Mutating a nanobody against a bacterial adenylate cyclase

The starting design is a 117-residue nanobody that sits against a mostly helical face of a family 3 adenylate cyclase from the Terrabacteria group, possibly a single domain of that enzyme. All structures and binding outcomes here are computed by a prediction model, and none is measured in the lab.

Target sequence: MEEFDTKLNGIFYADWDVQDARVVPKTEDVKQYNGAKKLEATYLYADMADSTLLVKRFEPEMAARIVRSYLRIAVDCIRAKGGHIRSFDGDRVMGIFIGDRRRNDAVDAGLNISWVIEKALNPKLSTKLWNSKDKWTVSHRVGIDDGETFIVRGGARNNSDLVSIGDAPNIAAKLSGLRGERGSITITSRVYDYLFKKGIRI

Starting nanobody: DVQLVESGGGVVQPGGSLRLSCVASGYSLSYFEMGWYRQAPGKEREKVAHIDLLDDTYYADSAKGRFTISRDESKNTVYLQMNSLRPEDTAAYYCRAYSYSERKDYWGQGTLVTVSS

This is the structural model for those sequences.
């Protein structure tokens, strides 16, 4: 108990060594404990819909192939627009975009994921399941927000990952989890207003 | 920025075997559809095998039962195991990586396979 409380007090009350960043940091770029990188970024979360039902409906191998194919598409589309893949959490992936076109690039990545699902993955899956008792159509939700964030190390001293702290990653994650909006790409007004002013509509 | 380098071609007698390798640099092959194509003299390039987004493998009729496509993600390499080779398998063999996100093919420079006595 006392050691745990001491570590928490160190985290909350120590002076932070905050550095500005122009690139997405790697784990070694951030000092453990109280180091941070400040980053202007657009966060995209892509989350496959109905993964719990998928696992109940199909054998584990088939469900895994479907999930993996979605993740491959999401990672490739994010990477192709210059996004940085940060994490996987089940059937969800987070991409980080930086630079002057980060908002455009994130939205383009989200739209491209949807396009590949519709034009490539779902037709292949439909053919594969033609004679199957159970059918499946992949859909997803994408949440996108932009803003200033802090990148810190999380976890124990010997087993830590980078964590994004700020409104943008939290709001993007929440938007990707919205119930009942299958197939949607949801963006905040601050992303929309930027795109509208540049003549880009969703 | 994906570069593909094939190797493993050569001269082999009918009935023999060869294993072709395609090593990629720049990106992980696990995120692309990977395939093998071939072009014999005076012929159009034709598909031999590929691995799709769902990890299913597909073969041309001329290759079924004799050729096996596989990948080793730890080596960022795609293989074509060719068994029971015939003179009509003589061709330049090309590795293909297809990115759906870019709608773009990446090709290797090819490796020559000659099947003759």
């Amino acid at each position: 108990m006392e050691e745990f409380d001491t570590k928490l007090n160190g985290i909350f009350y120590a002076d932070w060594d905050v550095q500005d960043a122009r690139v997405v940091p790697k784990t070694e770029d951030v000092k453990q404990y109280n180091g941070a990188k400040k980053l202007e970024a657009t966060y995209l979360y892509a989350d496959m819909a109905d993964s719990t039902l998928l696992v109940k409906r199909f054998e584990p191998e088939m469900a895994a192939r479907i999930v993996r194919s979605y993740l491959r598409i999401a990672v490739d589309c994010i990477r192709a627009k210059g996004g940085h893949i940060r994490s996987f959490d089940g059937d969800r992936v987070m991409g980080i975009f930086i630079g002057d076109r980060r908002r455009n690039d994130a939205v383009d990545a989200g739209l491209n994921i949807s396009w590949v699902i519709e034009k490539a993955l779902n037709p292949k899956l439909s053919t594969k399941l033609w004679n199957s008792k159970d059918k499946w159509t992949v859909s997803h939700r994408v949440g996108i927000d932009d803003g200033e964030t802090f990148i810190v190390r999380g976890g124990a001293r010997n087993n830590s990952d980078l964590v994004s702290i700020g409104d943008a990653p939290n709001i993007a994650a929440k938007l990707s989890g919205l119930r009942g909006e299958r197939g949607s790409i949801t963006i905040t007004s601050r992303v929309y207003d930027y795109l509208f002013k540049k003549g880009i509509r969703i | 920025d994906v570069q593909l380098v094939e190797s493993g071609g050569g001269v082999v007698q009918p009935g023999g075997s060869l294993r072709l390798s395609c090593v990629a640099s720049g990106y992980s092959l696990s995120y692309f559809e990977m395939g093998w194509y071939r072009q014999a003299p005076g012929k159009e390039r034709e598909k031999v095998a590929h691995i799709d987004l769902l990890d299913d493998t597909y073969y041309a009729d001329s290759a079924k039962g004799r050729f096996t496509i596989s990948r080793d993600e730890s080596k960022n390499t795609v293989y074509l195991q060719m068994n029971s080779l015939r003179p009509e398998d003589t061709a330049a063999y090309y590795c293909r990586a297809y990115s759906y996100s870019e709608r773009k093919d990446y090709w290797g420079q090819g490796t020559l396979v000659t099947v003759s006595s």

Residues are numbered sequentially along each chain, without an antibody numbering scheme. In the nanobody's CDR1 loop, Tyr27 and Tyr31 lie along the target's Arg72 to Arg79 stretch. CDR2 lays Leu53 and Leu54 against nonpolar side chains, while its Asp55 and Asp56 pair with positive ones. CDR3 reaches the target's Asp76 and the surface from Asn112 to Ala120. Each candidate is made from the best design so far, called the reference, and compared with it.

Q: What do Y27G in CDR1 and Y100I in CDR3 do together?

A: The candidate is predicted to bind far worse. In the reference, Tyr27 rests on the target's Arg79, and Tyr100 covers its Val116 and Ala120. With both rings gone, the model cannot place the nanobody reliably. Lost packing is a plausible cause, but the two mutations cannot be judged separately.

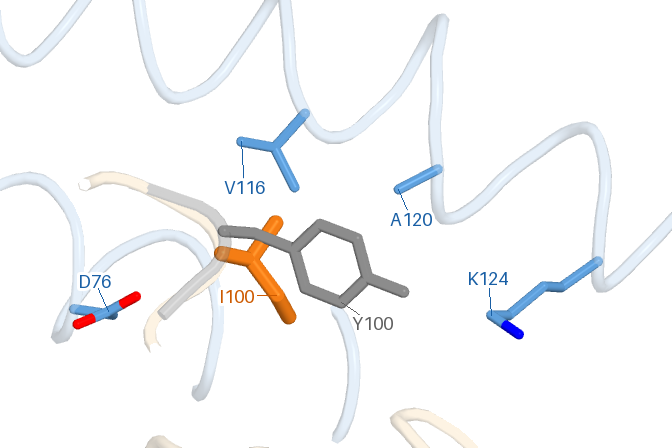
Y100I, with the old side chain in gray, the new one in orange, and target residues Asp76, Val116, Ala120 and Lys124 in blue. The close-ups each come from a single predicted structure, whose polar contacts are dashed; a bond that most other predictions lack is treated as absent in the text.

Q: How does L53D in CDR2 fare?

A: Predicted binding is much worse. Leu53 leans on the target's Ile73 and hydrogen bonds to its Arg72 through the backbone, whereas the aspartate version has no dependable pose. A short, charged side chain probably cannot replace that packing and is costly to bury.

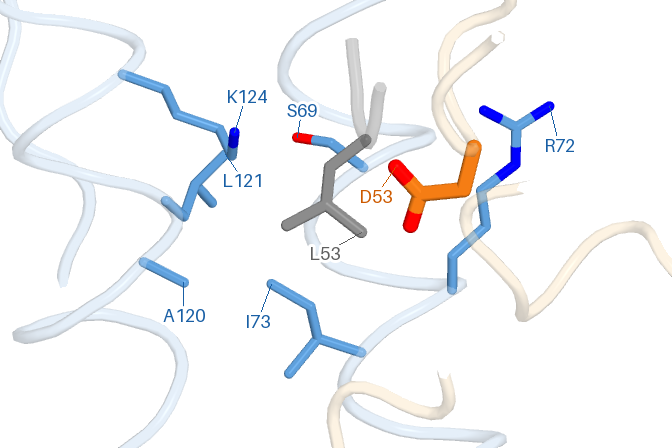
L53D laid onto the earlier design's pose, with target residues including Arg72, Ile73, Leu121 and Lys124.

Q: What about D52S in CDR2 with R103L in CDR3?

A: This pair is also predicted to bind far worse. Asp52 only grazes the target's Lys124, while Arg103 hydrogen bonds to its Asn112 and lies against Trp115. Leucine cannot make that side-chain bond, but no convincing complex emerges to show which mutation matters.

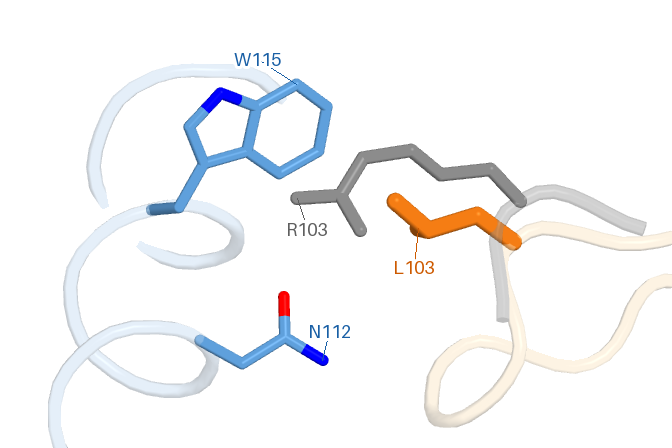
R103L laid onto the earlier design's pose, beside the target's Asn112 and Trp115.

Q: What happens with S101A and E102M, neighbors in CDR3?

A: The candidate is predicted to bind better, and it becomes the reference. Ala101 gives up serine's hydrogen bond to the target's Asp76, but keeps the packing on Asp76 and Cys77 and the backbone bond to Asn112. Glu102 hardly reached the target's Ala80, whereas Met102 settles against it. In CDR2, Leu53 gains contact with the target's Lys124 and loses its backbone bond to Arg72. Nonpolar side chains seem to suit this small patch, though neither mutation can take the credit alone.

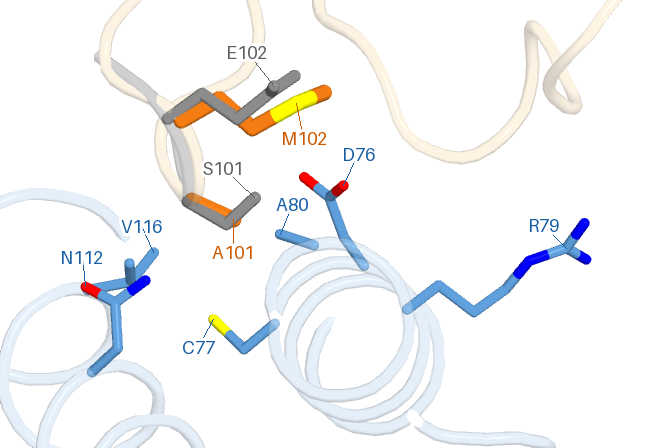
S101A and E102M, with target residues including Asp76, Cys77, Ala80 and Asn112.

Q: What is the effect of D55Q in CDR2?

A: The model predicts far worse binding and finds no trustworthy pose. Asp55 forms salt bridges with the target's Arg68 and Arg72. Glutamine can hydrogen bond but is neutral and longer, so the negative charge is probably what these arginines need.

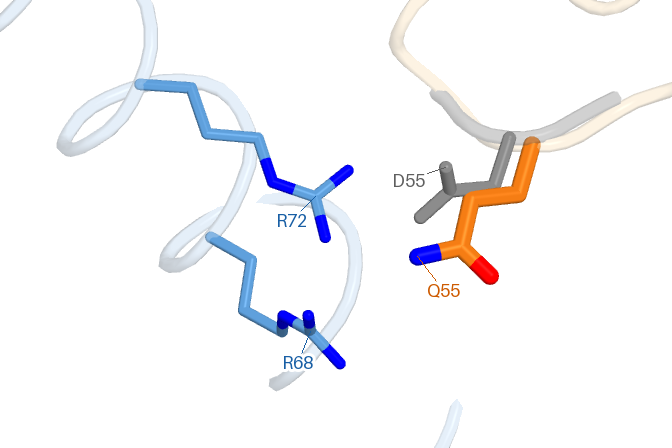
D55Q beside the target's Arg68 and Arg72.

Q: How does Y31T in CDR1 compare?

A: Predicted binding is about the same, so the reference stays. Tyr31 touches the target's Arg72, Val75 and Asp76, and the smaller threonine keeps all but Val75. A large ring seems dispensable here.

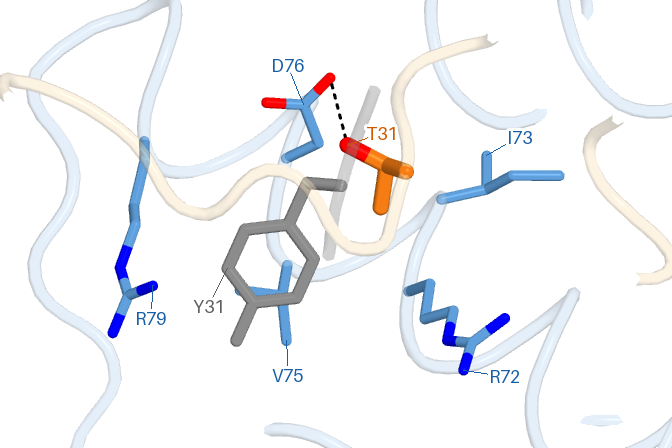
Y31T, with target residues including Arg72, Val75 and Asp76.

Q: And F32P, one position along?

A: This candidate is predicted to bind better and takes over as the reference. Phe32 has no consistent contact with the target, but Pro32 sits against its Arg72 and Asp76. The nanobody's Tyr31 lets go of the target's Arg72, Val75 and Asp76, while Leu29 reaches the target's Leu71. Leu53 adds contact with the target's Ser69 and recovers its backbone bond to Arg72. Proline restricts the backbone, so it may help by reshaping CDR1 as well as by packing.

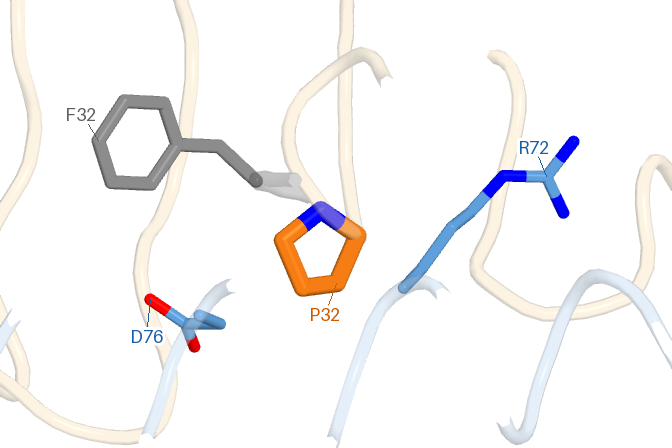
F32P next to the target's Arg72 and Asp76.

Q: What comes of S99Y and A101N in CDR3?

A: Together they are predicted to bind far worse, with no reliable placement. Ser99 hydrogen bonds to the target's Asp76. Ala101 now bonds to the same residue through its backbone, and fits against it and Cys77. Larger side chains may crowd this spot, although either mutation could be responsible.

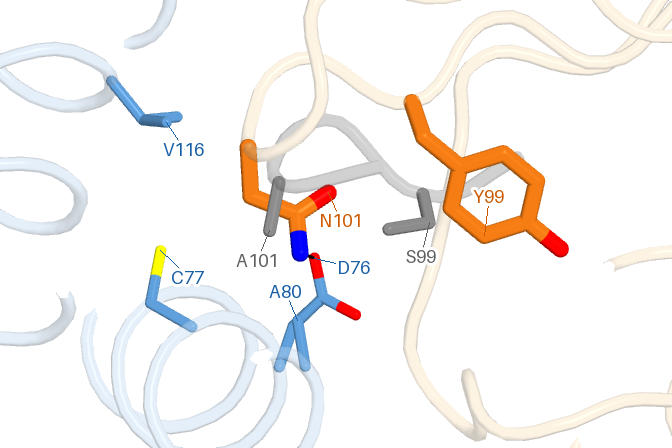
A101N and S99Y, with the target's Asp76, Cys77, Ala80 and Val116.

Q: What do G26Y and L29Y do in CDR1?

A: Predicted binding is better, and both mutations are carried into the new reference. Tyr29 keeps leucine's contacts with the target's Leu71, Arg72 and Phe88 and extends to Val75, a largely nonpolar patch that suits a ring. Tyr26 just brushes the target's Arg79, where glycine made no lasting contact, and Pro32 slips off the target's Arg72. The contacts point toward Tyr29, but they do not isolate its contribution.

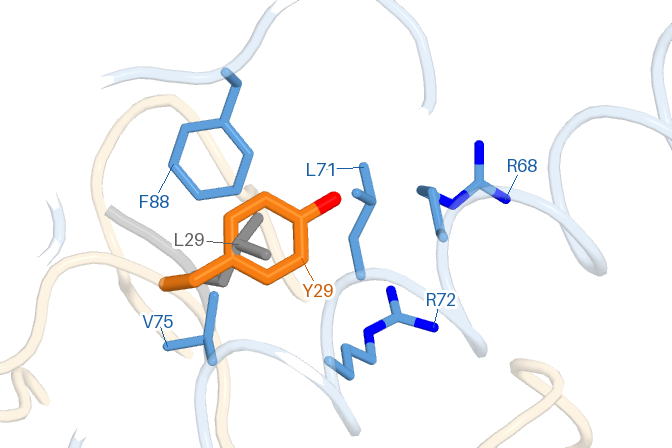
L29Y, with target residues including Leu71, Arg72, Val75 and Phe88.

Q: How do Y29D in CDR1 and A101Y in CDR3 fare?

A: The pair is predicted to bind much worse. Asp29 abandons the tyrosine's patch for a salt bridge with the target's Arg79. Tyr101 leaves the target's Asp76 and Cys77 to lie on Ala80, Lys81 and Asn112, with a hydrogen bond to Lys81. In CDR2, Leu53 loses packing on the target's Arg72, and Leu54 on its Ser69. The new contacts apparently fail to repay the lost ones.

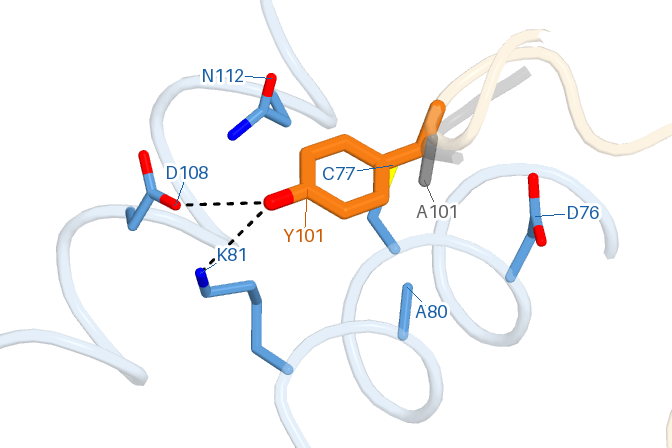
A101Y, with target residues including Asp76, Cys77, Ala80, Lys81 and Asn112.

Q: What does P32R do in CDR1?

A: It is predicted to bind far worse. Where proline simply rests on the target's Asp76, arginine forms a salt bridge, but it also presses against the like-charged Arg72. The nanobody's Tyr29 loses the target's Leu71, Arg72 and Phe88. Repulsion and a disturbed loop probably outweigh the bridge and the contacts gained by Leu53 and Ala101.

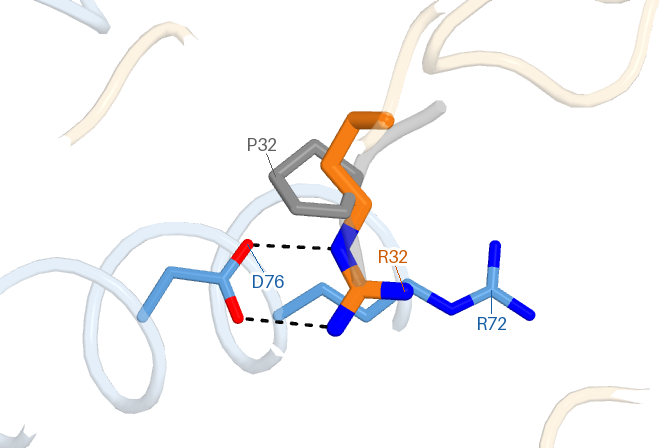
P32R with the target's Arg72 and Asp76.

Q: What about Y100R in CDR3?

A: Far worse binding is predicted, and the pose becomes uncertain. Tyr100 covers the target's Val116 and Ala120, and its backbone bonds to Asp76. A charged, flexible arginine is a poor match for that nonpolar surface. Isoleucine also fared badly here, albeit alongside Y27G, which suggests that the broad ring matters.

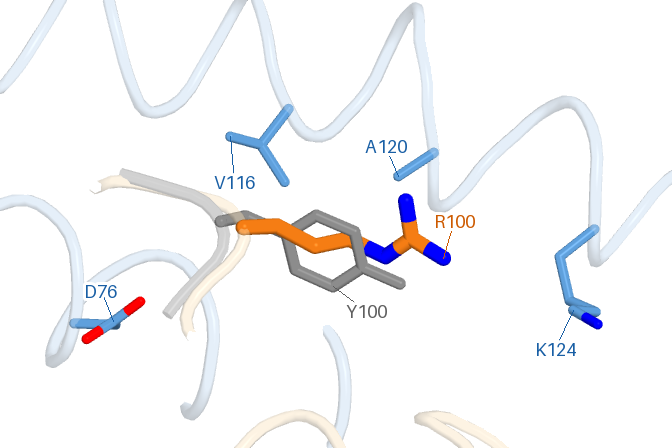
Y100R, with the target's Asp76, Val116, Ala120 and Lys124.

Q: How does Y29V in CDR1 turn out?

A: Predicted binding barely changes, and the reference keeps its tyrosine. Valine still touches the target's Arg72, Val75 and Phe88, missing only Leu71. The nanobody's Pro32 regains packing on the target's Arg72 as Leu53 loses it. Position 29 appears to need nonpolar contact more than a particular size.

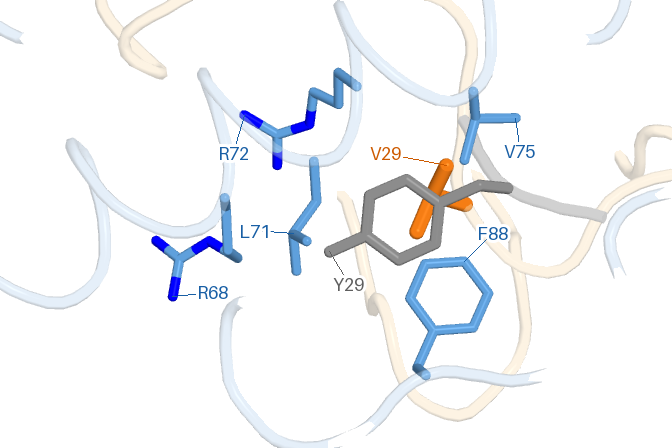
Y29V, with target residues including Leu71, Arg72, Val75 and Phe88.

Q: What happens with S28M in CDR1 and L53E in CDR2?

A: The candidate is predicted to bind about as well as the reference, which stays. Ser28 only skims the target's Arg79, while Met28 reaches its Phe88. Glu53 loses leucine's packing on the target's Arg72 and Ile73, but keeps Ser69, Leu121, Lys124 and the backbone bond to Arg72. Both Glu53 and the nanobody's Asp52 form salt bridges with Lys124, while Glu33 loses its own. Tyr29 trades the target's Val75 for a backbone bond to Arg79.

Glutamate is longer than the aspartate tried earlier, so it may be able to pack while carrying its charge out to the lysine. Met28 could also be masking a cost.

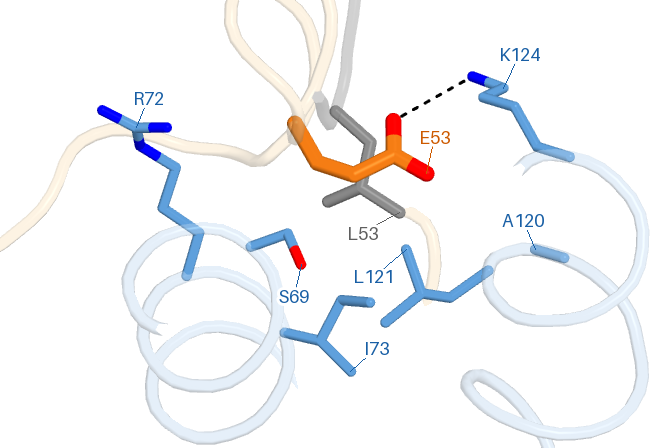
L53E, with target residues including Ser69, Ile73, Leu121 and Lys124.

Q: What is the effect of R103A in CDR3?

A: Predicted binding is essentially unchanged, and the mutation is not kept. In this reference Arg103 only brushes the target's Trp115, so little is lost when alanine makes no contact. That casts some suspicion on D52S in the earlier pair, although Arg103 was more engaged then.

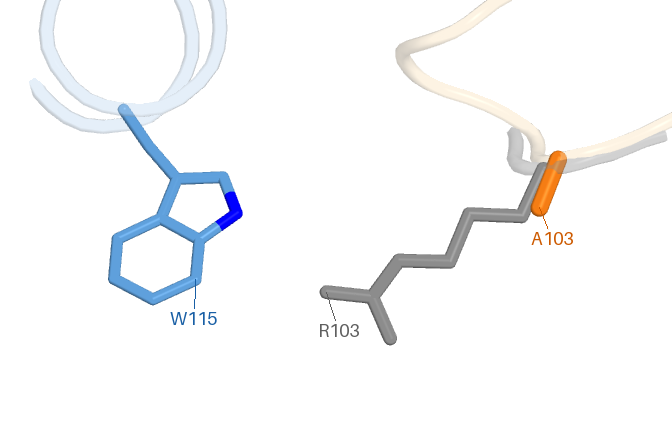
R103A near the target's Trp115.

Q: How do Y31S in CDR1 and L54D in CDR2 compare?

A: They are predicted to bind far worse, leaving no credible pose. Tyr31 now scarcely touches the target's Arg72. Leu54, however, nestles among its Ser69, Leu121, Lys124, Leu125 and Lys128, with a backbone bond to Arg65. Since position 31 tolerated threonine, putting a charge against the target's leucines is the likelier problem.

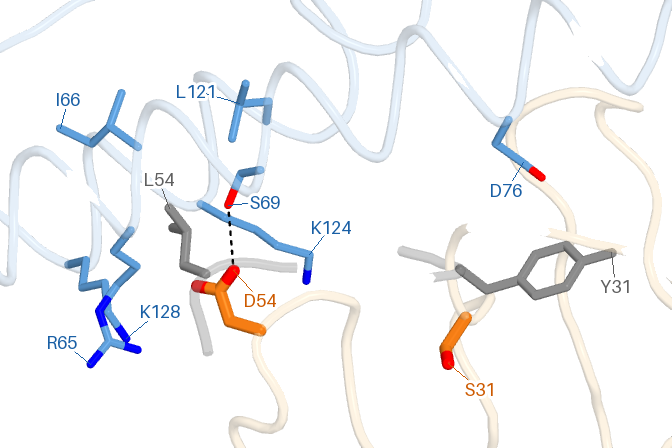
L54D and Y31S, with target residues including Arg65, Ser69, Asp76, Leu121, Lys124 and Lys128.

Q: What do Y26D and P32K do in CDR1?

A: The prediction is for much worse binding. Asp26 loses tyrosine's faint touch on the target's Arg79, and Lys32 replaces proline's packing on Asp76 with a salt bridge. The nanobody's Tyr31 and Ala101 gain contacts, but Tyr29 comes away from the target's Leu71, Arg72 and Val75. The resemblance to P32R suggests that a long, positive side chain here unsettles the loop, though Y26D may contribute.

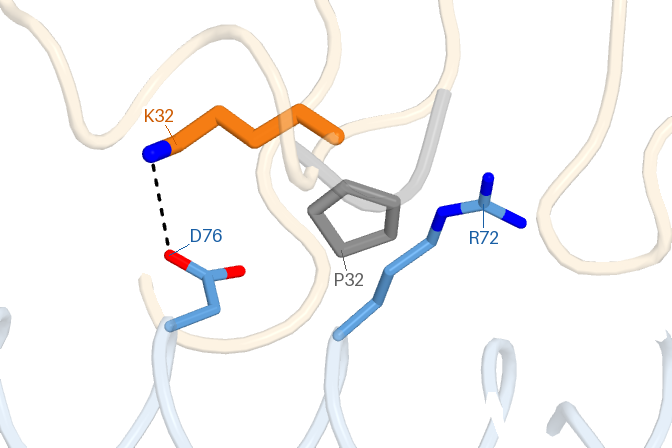
P32K with the target's Arg72 and Asp76.

The best design overall carries G26Y, L29Y, F32P, S101A and E102M. It is predicted to bind far better than the starting nanobody, and its modelled interface is confident.

Final nanobody: DVQLVESGGGVVQPGGSLRLSCVASYYSYSYPEMGWYRQAPGKEREKVAHIDLLDDTYYADSAKGRFTISRDESKNTVYLQMNSLRPEDTAAYYCRAYSYAMRKDYWGQGTLVTVSS

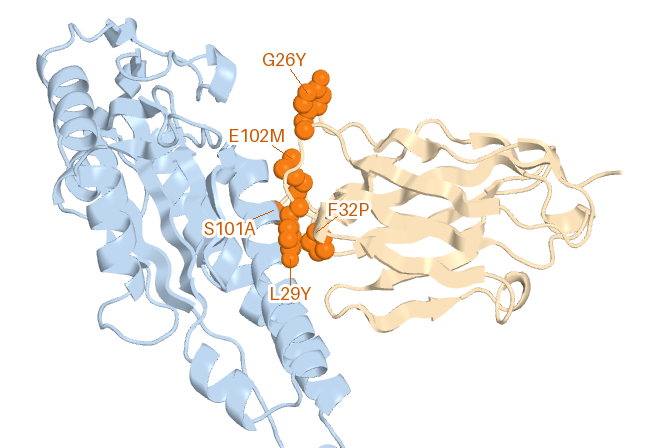
The whole final complex, with the target in pale blue, the nanobody in pale orange, and side chains that differ from the start as orange spheres.

Against this target, the predictions favor nonpolar packing bordered by negative charge. In CDR2, that means leucines at 53 and 54 against the surface around the target's Leu121, and Asp55 paired with its Arg68 and Arg72. The nanobody's Glu33, Asp56 and framework Glu73 also form salt bridges, though they are never mutated. In CDR1, the predictions favor proline at 32 and tyrosine or valine at 29, facing the target's Val75 and Phe88. In CDR3, they favor Tyr100 over the target's Val116 and Ala120, small residues at 99 and 101 beside its Asp76, and Met102 on its Ala80, with the last three positions judged only in pairs. Positions 31 and 103 appear tolerant.

The predictions disfavor removing the charge at 55, putting aspartate or arginine on the nonpolar patches, and adding bulk or positive charge beside the target's Asp76. A new salt bridge here is no guarantee of better predicted binding when it comes at the expense of packing.